Researcher: The binder covers a patch of beta sheet and a neighbouring helix on ribosomal-protein-alanine N-acetyltransferase from Parendozoicomonas haliclonae.

The target is: MHLDNLPGDYNSPEDIQEKIKTNEFIDNEKHVAVVACSQDRVIGFLLGNIWERKSWILQNRSIANIIDLAVEEEFQGNGIGKKLLTEFEQQVKSIGVEEIWVEIYAFNERAVAFYQSCGIKPLIHIGQKKL

The starting 70-residue minibinder is: MKLYRLTQTEDAIILTDDDGQRFVLVEFLPDGTPRPVPPSPGPSPIGRRLQRAVAPSPTLEGILAELARD

Predicted complex (target, then binder):
Amino acid sequence: MHLDNLPGDYNSPEDIQEKIKTNEFIDNEKHVAVVACSQDRVIGFLLGNIWERKSWILQNRSIANIIDLAVEEEFQGNGIGKKLLTEFEQQVKSIGVEEIWVEIYAFNERAVAFYQSCGIKPLIHIGQKKL
Amino acid sequence: MKLYRLTQTEDAIILTDDDGQRFVLVEFLPDGTPRPVPPSPGPSPIGRRLQRAVAPSPTLEGILAELARD
């Protein structure tokens, strides 16, 4: 059933399909995700967004930021996280992104070790002091 | 295990399956209003599951949150 509540004044389905065929939508990507599936069950995903860093001194750069990476507990330890990240890297690199960022709480030793094993190096240290 | 790509643009949320075929899951009207797209012939079983996940919240984050409930 076609859920068409707004007559005629939106992008037509044919226009969107043509953009998909020509990969034109890549230049307008704002969020991307990779989903891992075993037989028809989703067992993990990586969610990211793409944003531009603008500088009046330096050239603009697109950055892919990892928002969330999750693998179902029973499937952890099988390299799925690395496969998700590798696919995400290929996807964002194909549209011209040159760097990936992720925020990792320092106390999360497992996440730190995982991302380091994937070649992600520390960029900034954010210190905290509770009063 | 198979990997699927989801992308969200100003115009749509799009699934790219393992074979590289693309399916629209959500269309966005010019004012930003989301319109879920009914399943068409051809999307995989996982594509149909993702389309059903759209109804609660038609954003990538919402779709993934719905999938994580299982």

Modeller: The binder's first strand pairs with the target strand from His31 to Cys37, while its helices cover nearby side chains. Structures and outcomes here are computed, not measured, with each change's effect inferred from a prediction of the interface.

Researcher: How would you describe the impact of glutamate in place of the binder's Thr33 and tryptophan in place of Pro38?

Modeller: Negligible, the prediction suggests. Neither position holds a target contact before or after, so the start remains the working design.

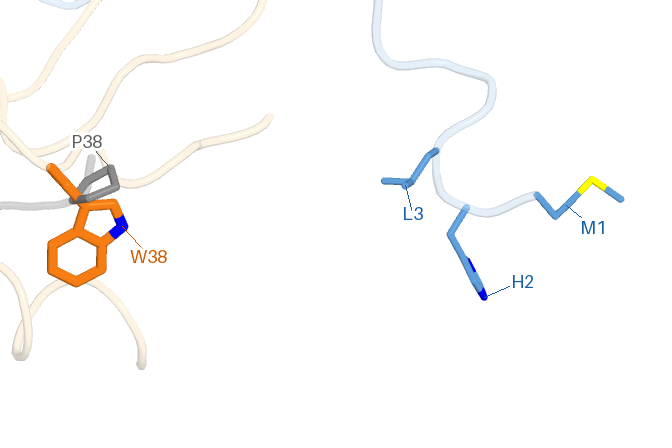
Tryptophan (orange) in place of Pro38 (gray), with target Met1, His2 and Leu3 (blue). In every panel, a dashed line is a polar contact in that particular model; the text follows the consensus of the predictions, so the two can differ.

Researcher: With alanine in place of Ile14 and valine in place of Leu29, would it lose grip?

Modeller: No, its predicted grip stays about the same. Both strand positions lie off the interface, though binder Thr9 now meets target Lys30. Neither change is kept.

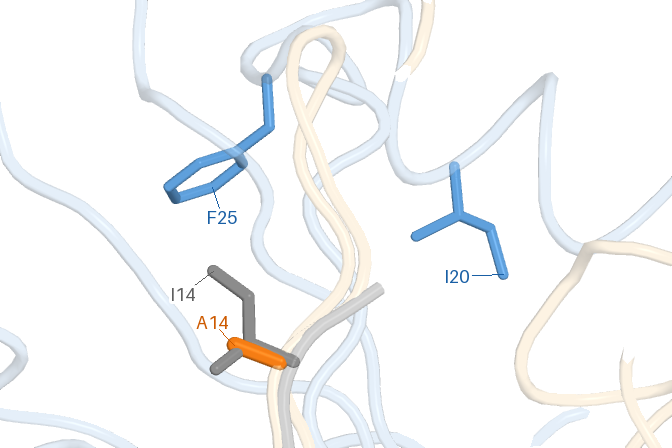
Alanine in place of Ile14, with target Ile20 and Phe25.

Researcher: What is the expected outcome of arginine in place of Tyr4?

Modeller: Diminished binding is expected, so tyrosine stays. The backbone hydrogen bond to target Val35 survives, but packing against target Cys37 goes. The ring probably covers that nonpolar spot better than a charged chain.

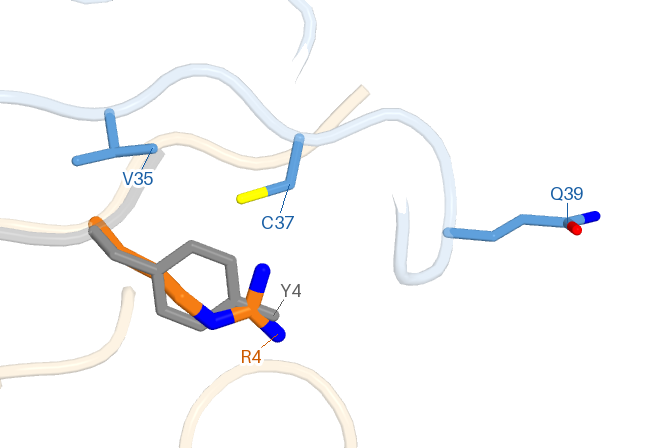
Arginine in place of Tyr4, with target Val35, Cys37 and Gln39.

Researcher: How do valine in place of Arg5 and methionine in place of Ala68 change affinity?

Modeller: They raise predicted affinity, making this the working design. Valine, well suited to strands, gives up the salt bridge to target Glu87 but rests against it and Gln91. On the second helix, methionine reaches target Val42 and Phe45, where alanine only grazed Phe45. Nonpolar packing may help, but the pose shifts and neither change is isolated.

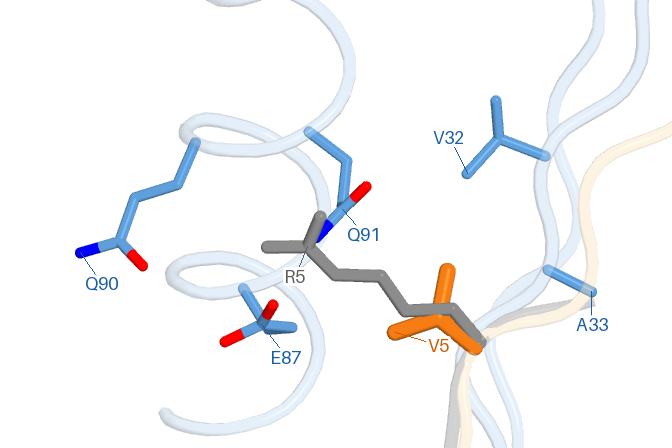
Valine in place of Arg5, with target Glu87 and Gln91.

Researcher: What impact do arginine in place of Val5 and arginine in place of Gln8 have?

Modeller: Strongly negative in the prediction, so both are dropped. Arg5 touches target Gln91 but loses Glu87, forming no salt bridge. Arg8 keeps the backbone bond to target His31. These contacts hardly explain so large a fall.

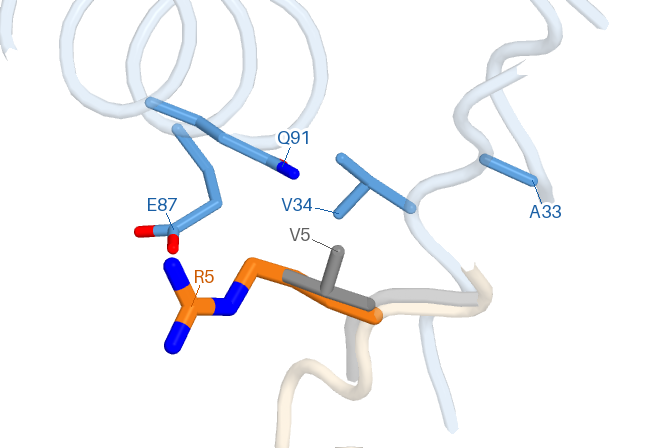
Arginine in place of Val5, old binder overlaid on the new pose, with target Glu87 and Gln91.

Researcher: Would isoleucine in place of Leu6, aspartate in place of Glu10 and alanine in place of Leu50 loosen its grip?

Modeller: No, the modelled grip tightens, and all three carry forward. Ile6 keeps the backbone bond to target Ala33, while the other two make no lasting contact. Binder Arg49 gains a hydrogen bond to target Asp40's backbone, perhaps outweighing lost packing on target Leu47. No single change can be credited.

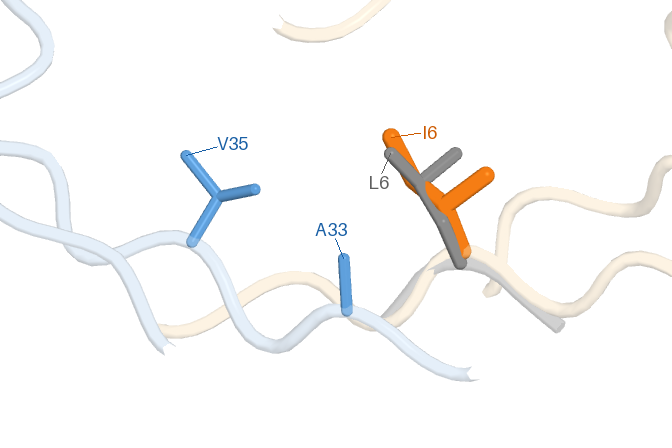
Isoleucine in place of Leu6, with target Ala33 and Val35.

Researcher: What should we expect from phenylalanine in place of Lys2 and tyrosine in place of Glu61?

Modeller: Essentially unchanged predicted binding, so neither stays. Position 2 still bonds to target Cys37 through its backbone. Position 61 trades a hydrogen bond with target His31 for packing on His31 and Leu47, while some packing elsewhere goes, possibly an even exchange.

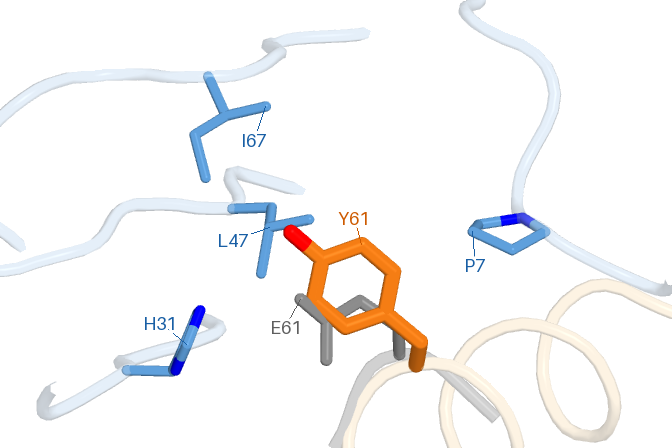
Tyrosine in place of Glu61, old binder overlaid on the new pose, with target His31 and Leu47.

Researcher: How does affinity respond to arginine in place of Tyr4 with alanine in place of Arg49?

Modeller: Computed affinity falls sharply, and the working design stands. The binder sits differently: position 4 leaves target Val35 and Cys37, and position 49 releases target Asp40. Disturbing both anchors may unseat it.

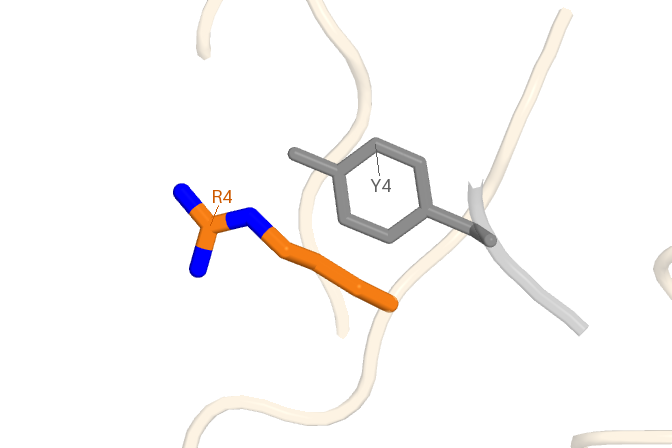
Arginine in place of Tyr4, old binder overlaid on the new pose.

Researcher: What is the impact of isoleucine in place of Leu3 and methionine in place of Arg49?

Modeller: Negative, by prediction, so neither is kept. Ile3 retains target Ala36 and Glu87 but misses Val34, perhaps because it branches closer to the backbone. Methionine meets target Val35, but its side chain cannot donate the hydrogen bond to Asp40.

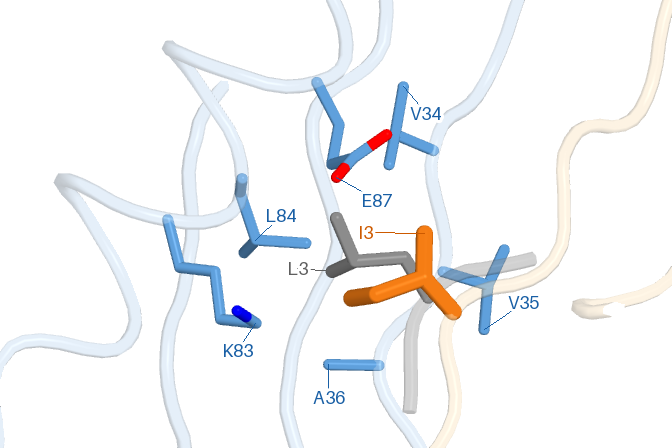
Isoleucine in place of Leu3, old binder overlaid on the new pose, with target Val34, Ala36 and Glu87.

Researcher: Would phenylalanine in place of Leu15 cost it grip?

Modeller: No, its grip is predicted to tighten, giving a new working design. Neither residue at this second-strand position engages the target. Binder Glu61 exchanges its bond to target His31 for contact with Leu47, and binder Val5 leaves target Glu87. That does not explain the gain, which may arise within the binder's fold.

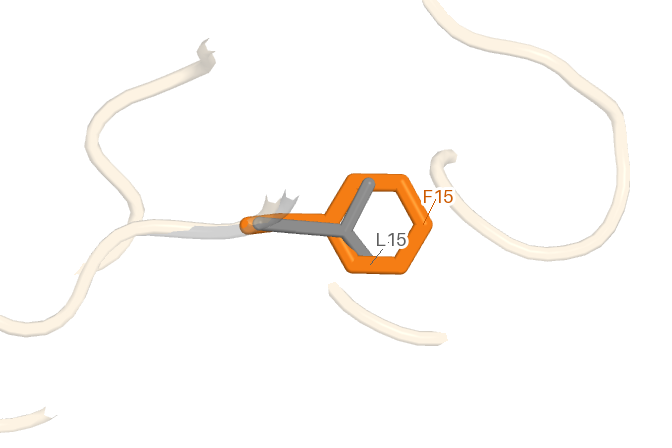
Phenylalanine in place of Leu15.

Researcher: What is expected of methionine in place of Tyr4, serine in place of Gln8 and tyrosine in place of Arg49?

Modeller: Greatly diminished binding in the model, so all are discarded. Positions 4 and 8 keep their contacts, but Tyr49 loses target Asp40, and binder Ile46 leaves target Cys37. The first helix's hold may be what suffers.

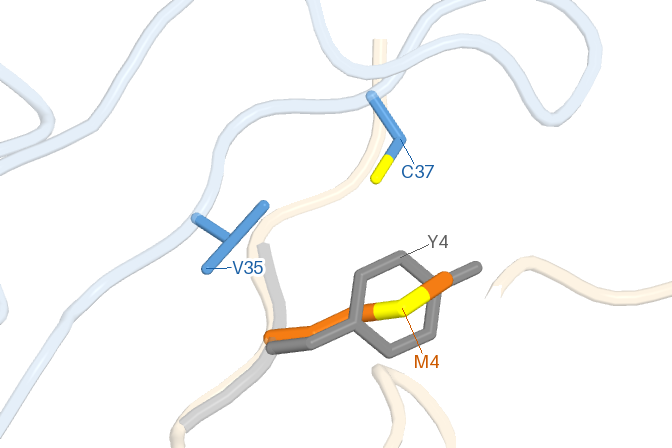
Methionine in place of Tyr4, with target Val35 and Cys37.

Researcher: How do lysine in place of Ile6 and phenylalanine in place of Leu67 change affinity?

Modeller: They lower predicted affinity steeply and are dropped. In the working design, Ile6 pairs with target Ala33 and Leu67 brushes target Val42. This design cannot be placed reliably, so no new contacts explain the loss.

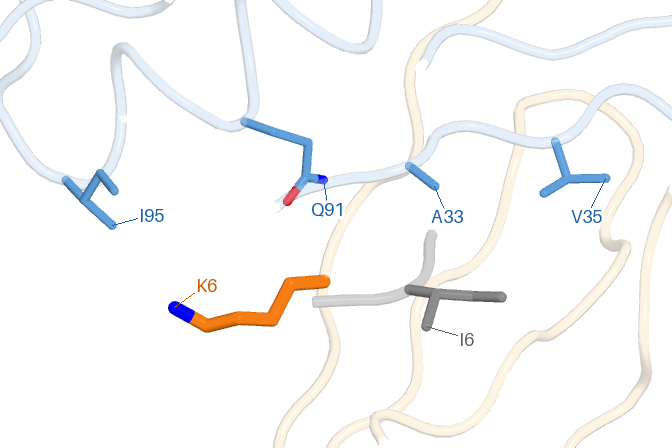
Lysine in place of Ile6, overlaid on the earlier pose, with target Ala33 and Val35.

Researcher: How would you describe arginine in place of Glu61 with leucine in place of Met68?

Modeller: Positive for predicted binding, and this becomes the working design. Position 61 leaves target Leu47 and only skims His31 and Ile67, while Leu68 keeps target Phe45 but loses Val42. Binder Val5, Thr7 and Leu64 gain packing on target Glu87, Val32 and Leu47 respectively, so the benefit may be better overall seating.

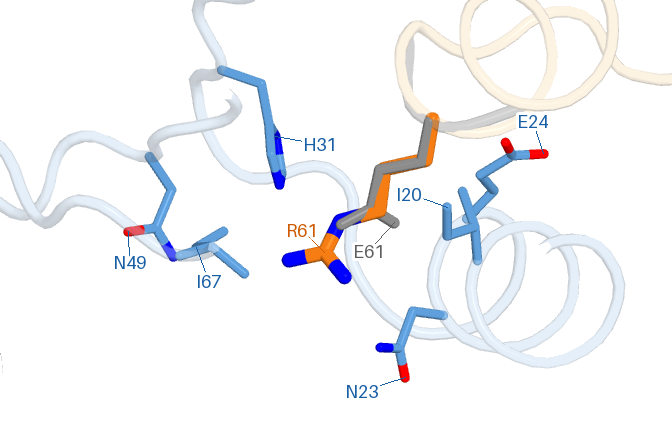
Arginine in place of Glu61, old binder overlaid on the new pose, with target His31 and Ile67.

Researcher: Would it lose grip with aspartate in place of Ser57 and tyrosine in place of Arg69?

Modeller: No, the computed grip is much the same. Neither loop position settles against the target, though binder Thr7 slips off target Val32. Neither change is adopted.

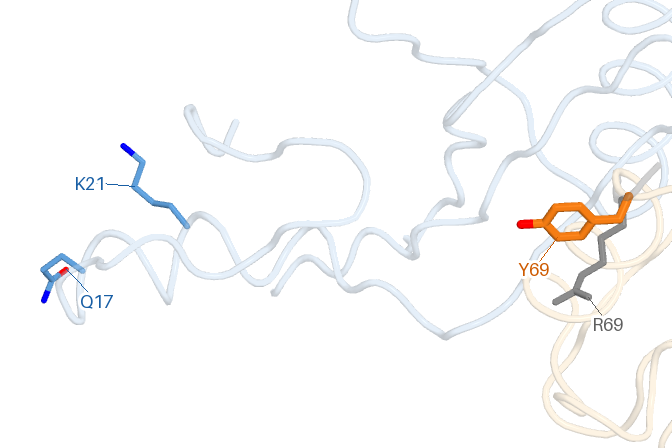
Tyrosine in place of Arg69, with target Gln17 and Lys21.

Researcher: What is the expected outcome of alanine in place of Lys2 and glutamine in place of Glu66?

Modeller: About unchanged binding is expected, and the working design stands. Alanine makes the same backbone bond to target Cys37, suggesting lysine's side chain is dispensable. Position 66 stays off the interface.

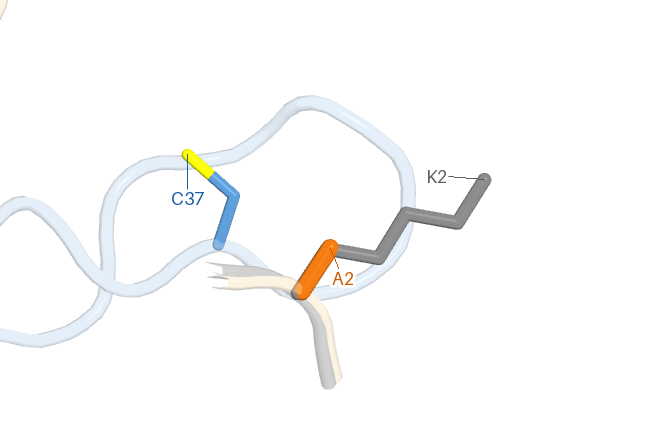
Alanine in place of Lys2, with target Cys37.

Researcher: How does asparagine in place of Ser57 change affinity?

Modeller: Predicted affinity hardly moves. Neither small polar residue makes steady contact from this loop, and serine stays.

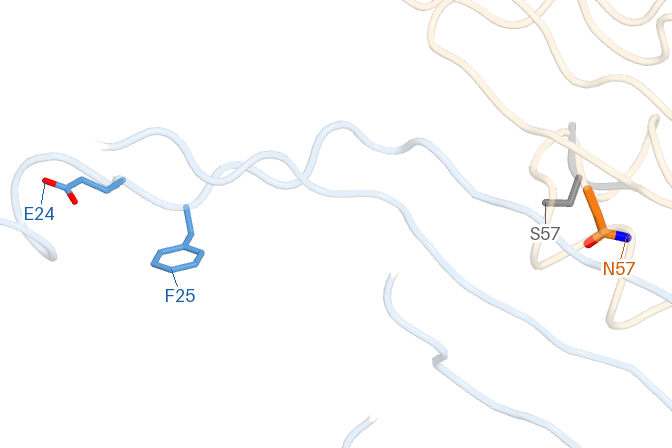
Asparagine in place of Ser57, with target Glu24 and Phe25.

Researcher: What impact do phenylalanine in place of Leu67 and valine in place of Arg69 have?

Modeller: Negative, as modelled, so neither stays. Position 67 swaps a light touch on target Val42 for packing on Val35, and the previously free position 69 reaches target Gln17. Other contacts appear too, but binder Thr7 and Leu60 lose target Val32, and binder Pro45 loses target Asp40. Those losses may outweigh the gains.

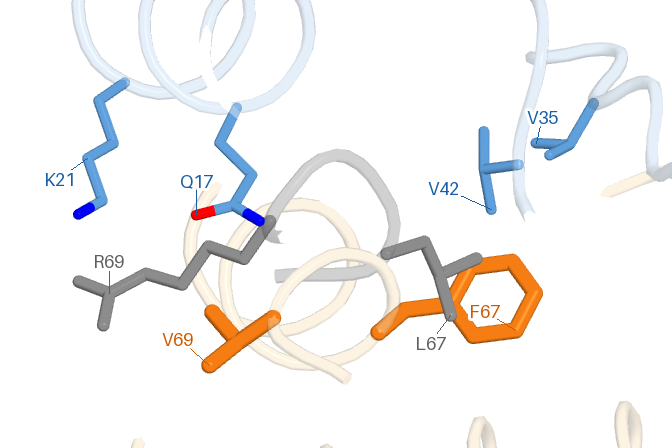
Phenylalanine in place of Leu67 and valine in place of Arg69, with target Gln17, Lys21, Val35 and Val42.

Researcher: Which design is best overall?

Modeller: The one carrying Val5, Ile6, Asp10, Phe15, Ala50, Arg61 and Leu68, predicted to bind far better than the start, with a confidently modelled interface.

Its sequence is: MKLYVITQTDDAIIFTDDDGQRFVLVEFLPDGTPRPVPPSPGPSPIGRRAQRAVAPSPTLRGILAELLRD

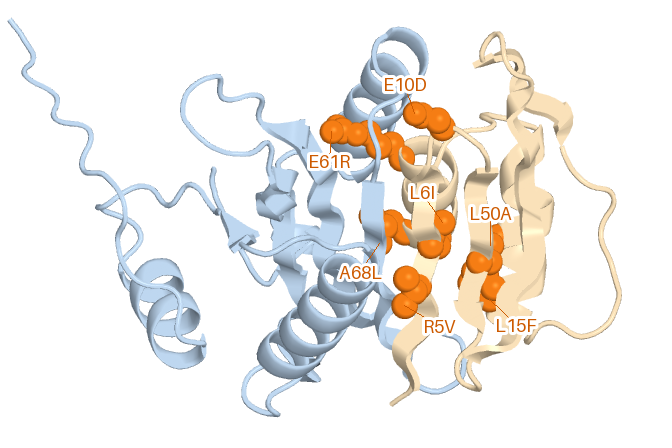
The final complex, target pale blue and binder pale orange, with side chains that differ from the start as orange spheres.

Researcher: What does this target want from a binder?

Modeller: The predictions favor a strand whose positions 2, 4, 6 and 8 pair by backbone with target Cys37, Val35, Ala33 and His31. Position 2 tolerates varied side chains. Otherwise, mostly nonpolar packing supports the strand: Met1 on target Ile43 and Ile80, Leu3 on target Val34 and Ala36, Tyr4's ring on target Cys37, and Val5 against the target helix.

From the binder's helices, they favor Arg49 donating a hydrogen bond to target Asp40's backbone, and leucines at 60, 64 and 68 covering target Val32, Leu47 and Phe45. Away from the interface, they favor phenylalanine at 15.

They disfavor arginine at 4. Designs that replace Arg49 or Gln8, restore Arg5, or introduce Ile3, Lys6 or Phe67 also fare worse, though those changes come in combinations, so the individual blame is uncertain.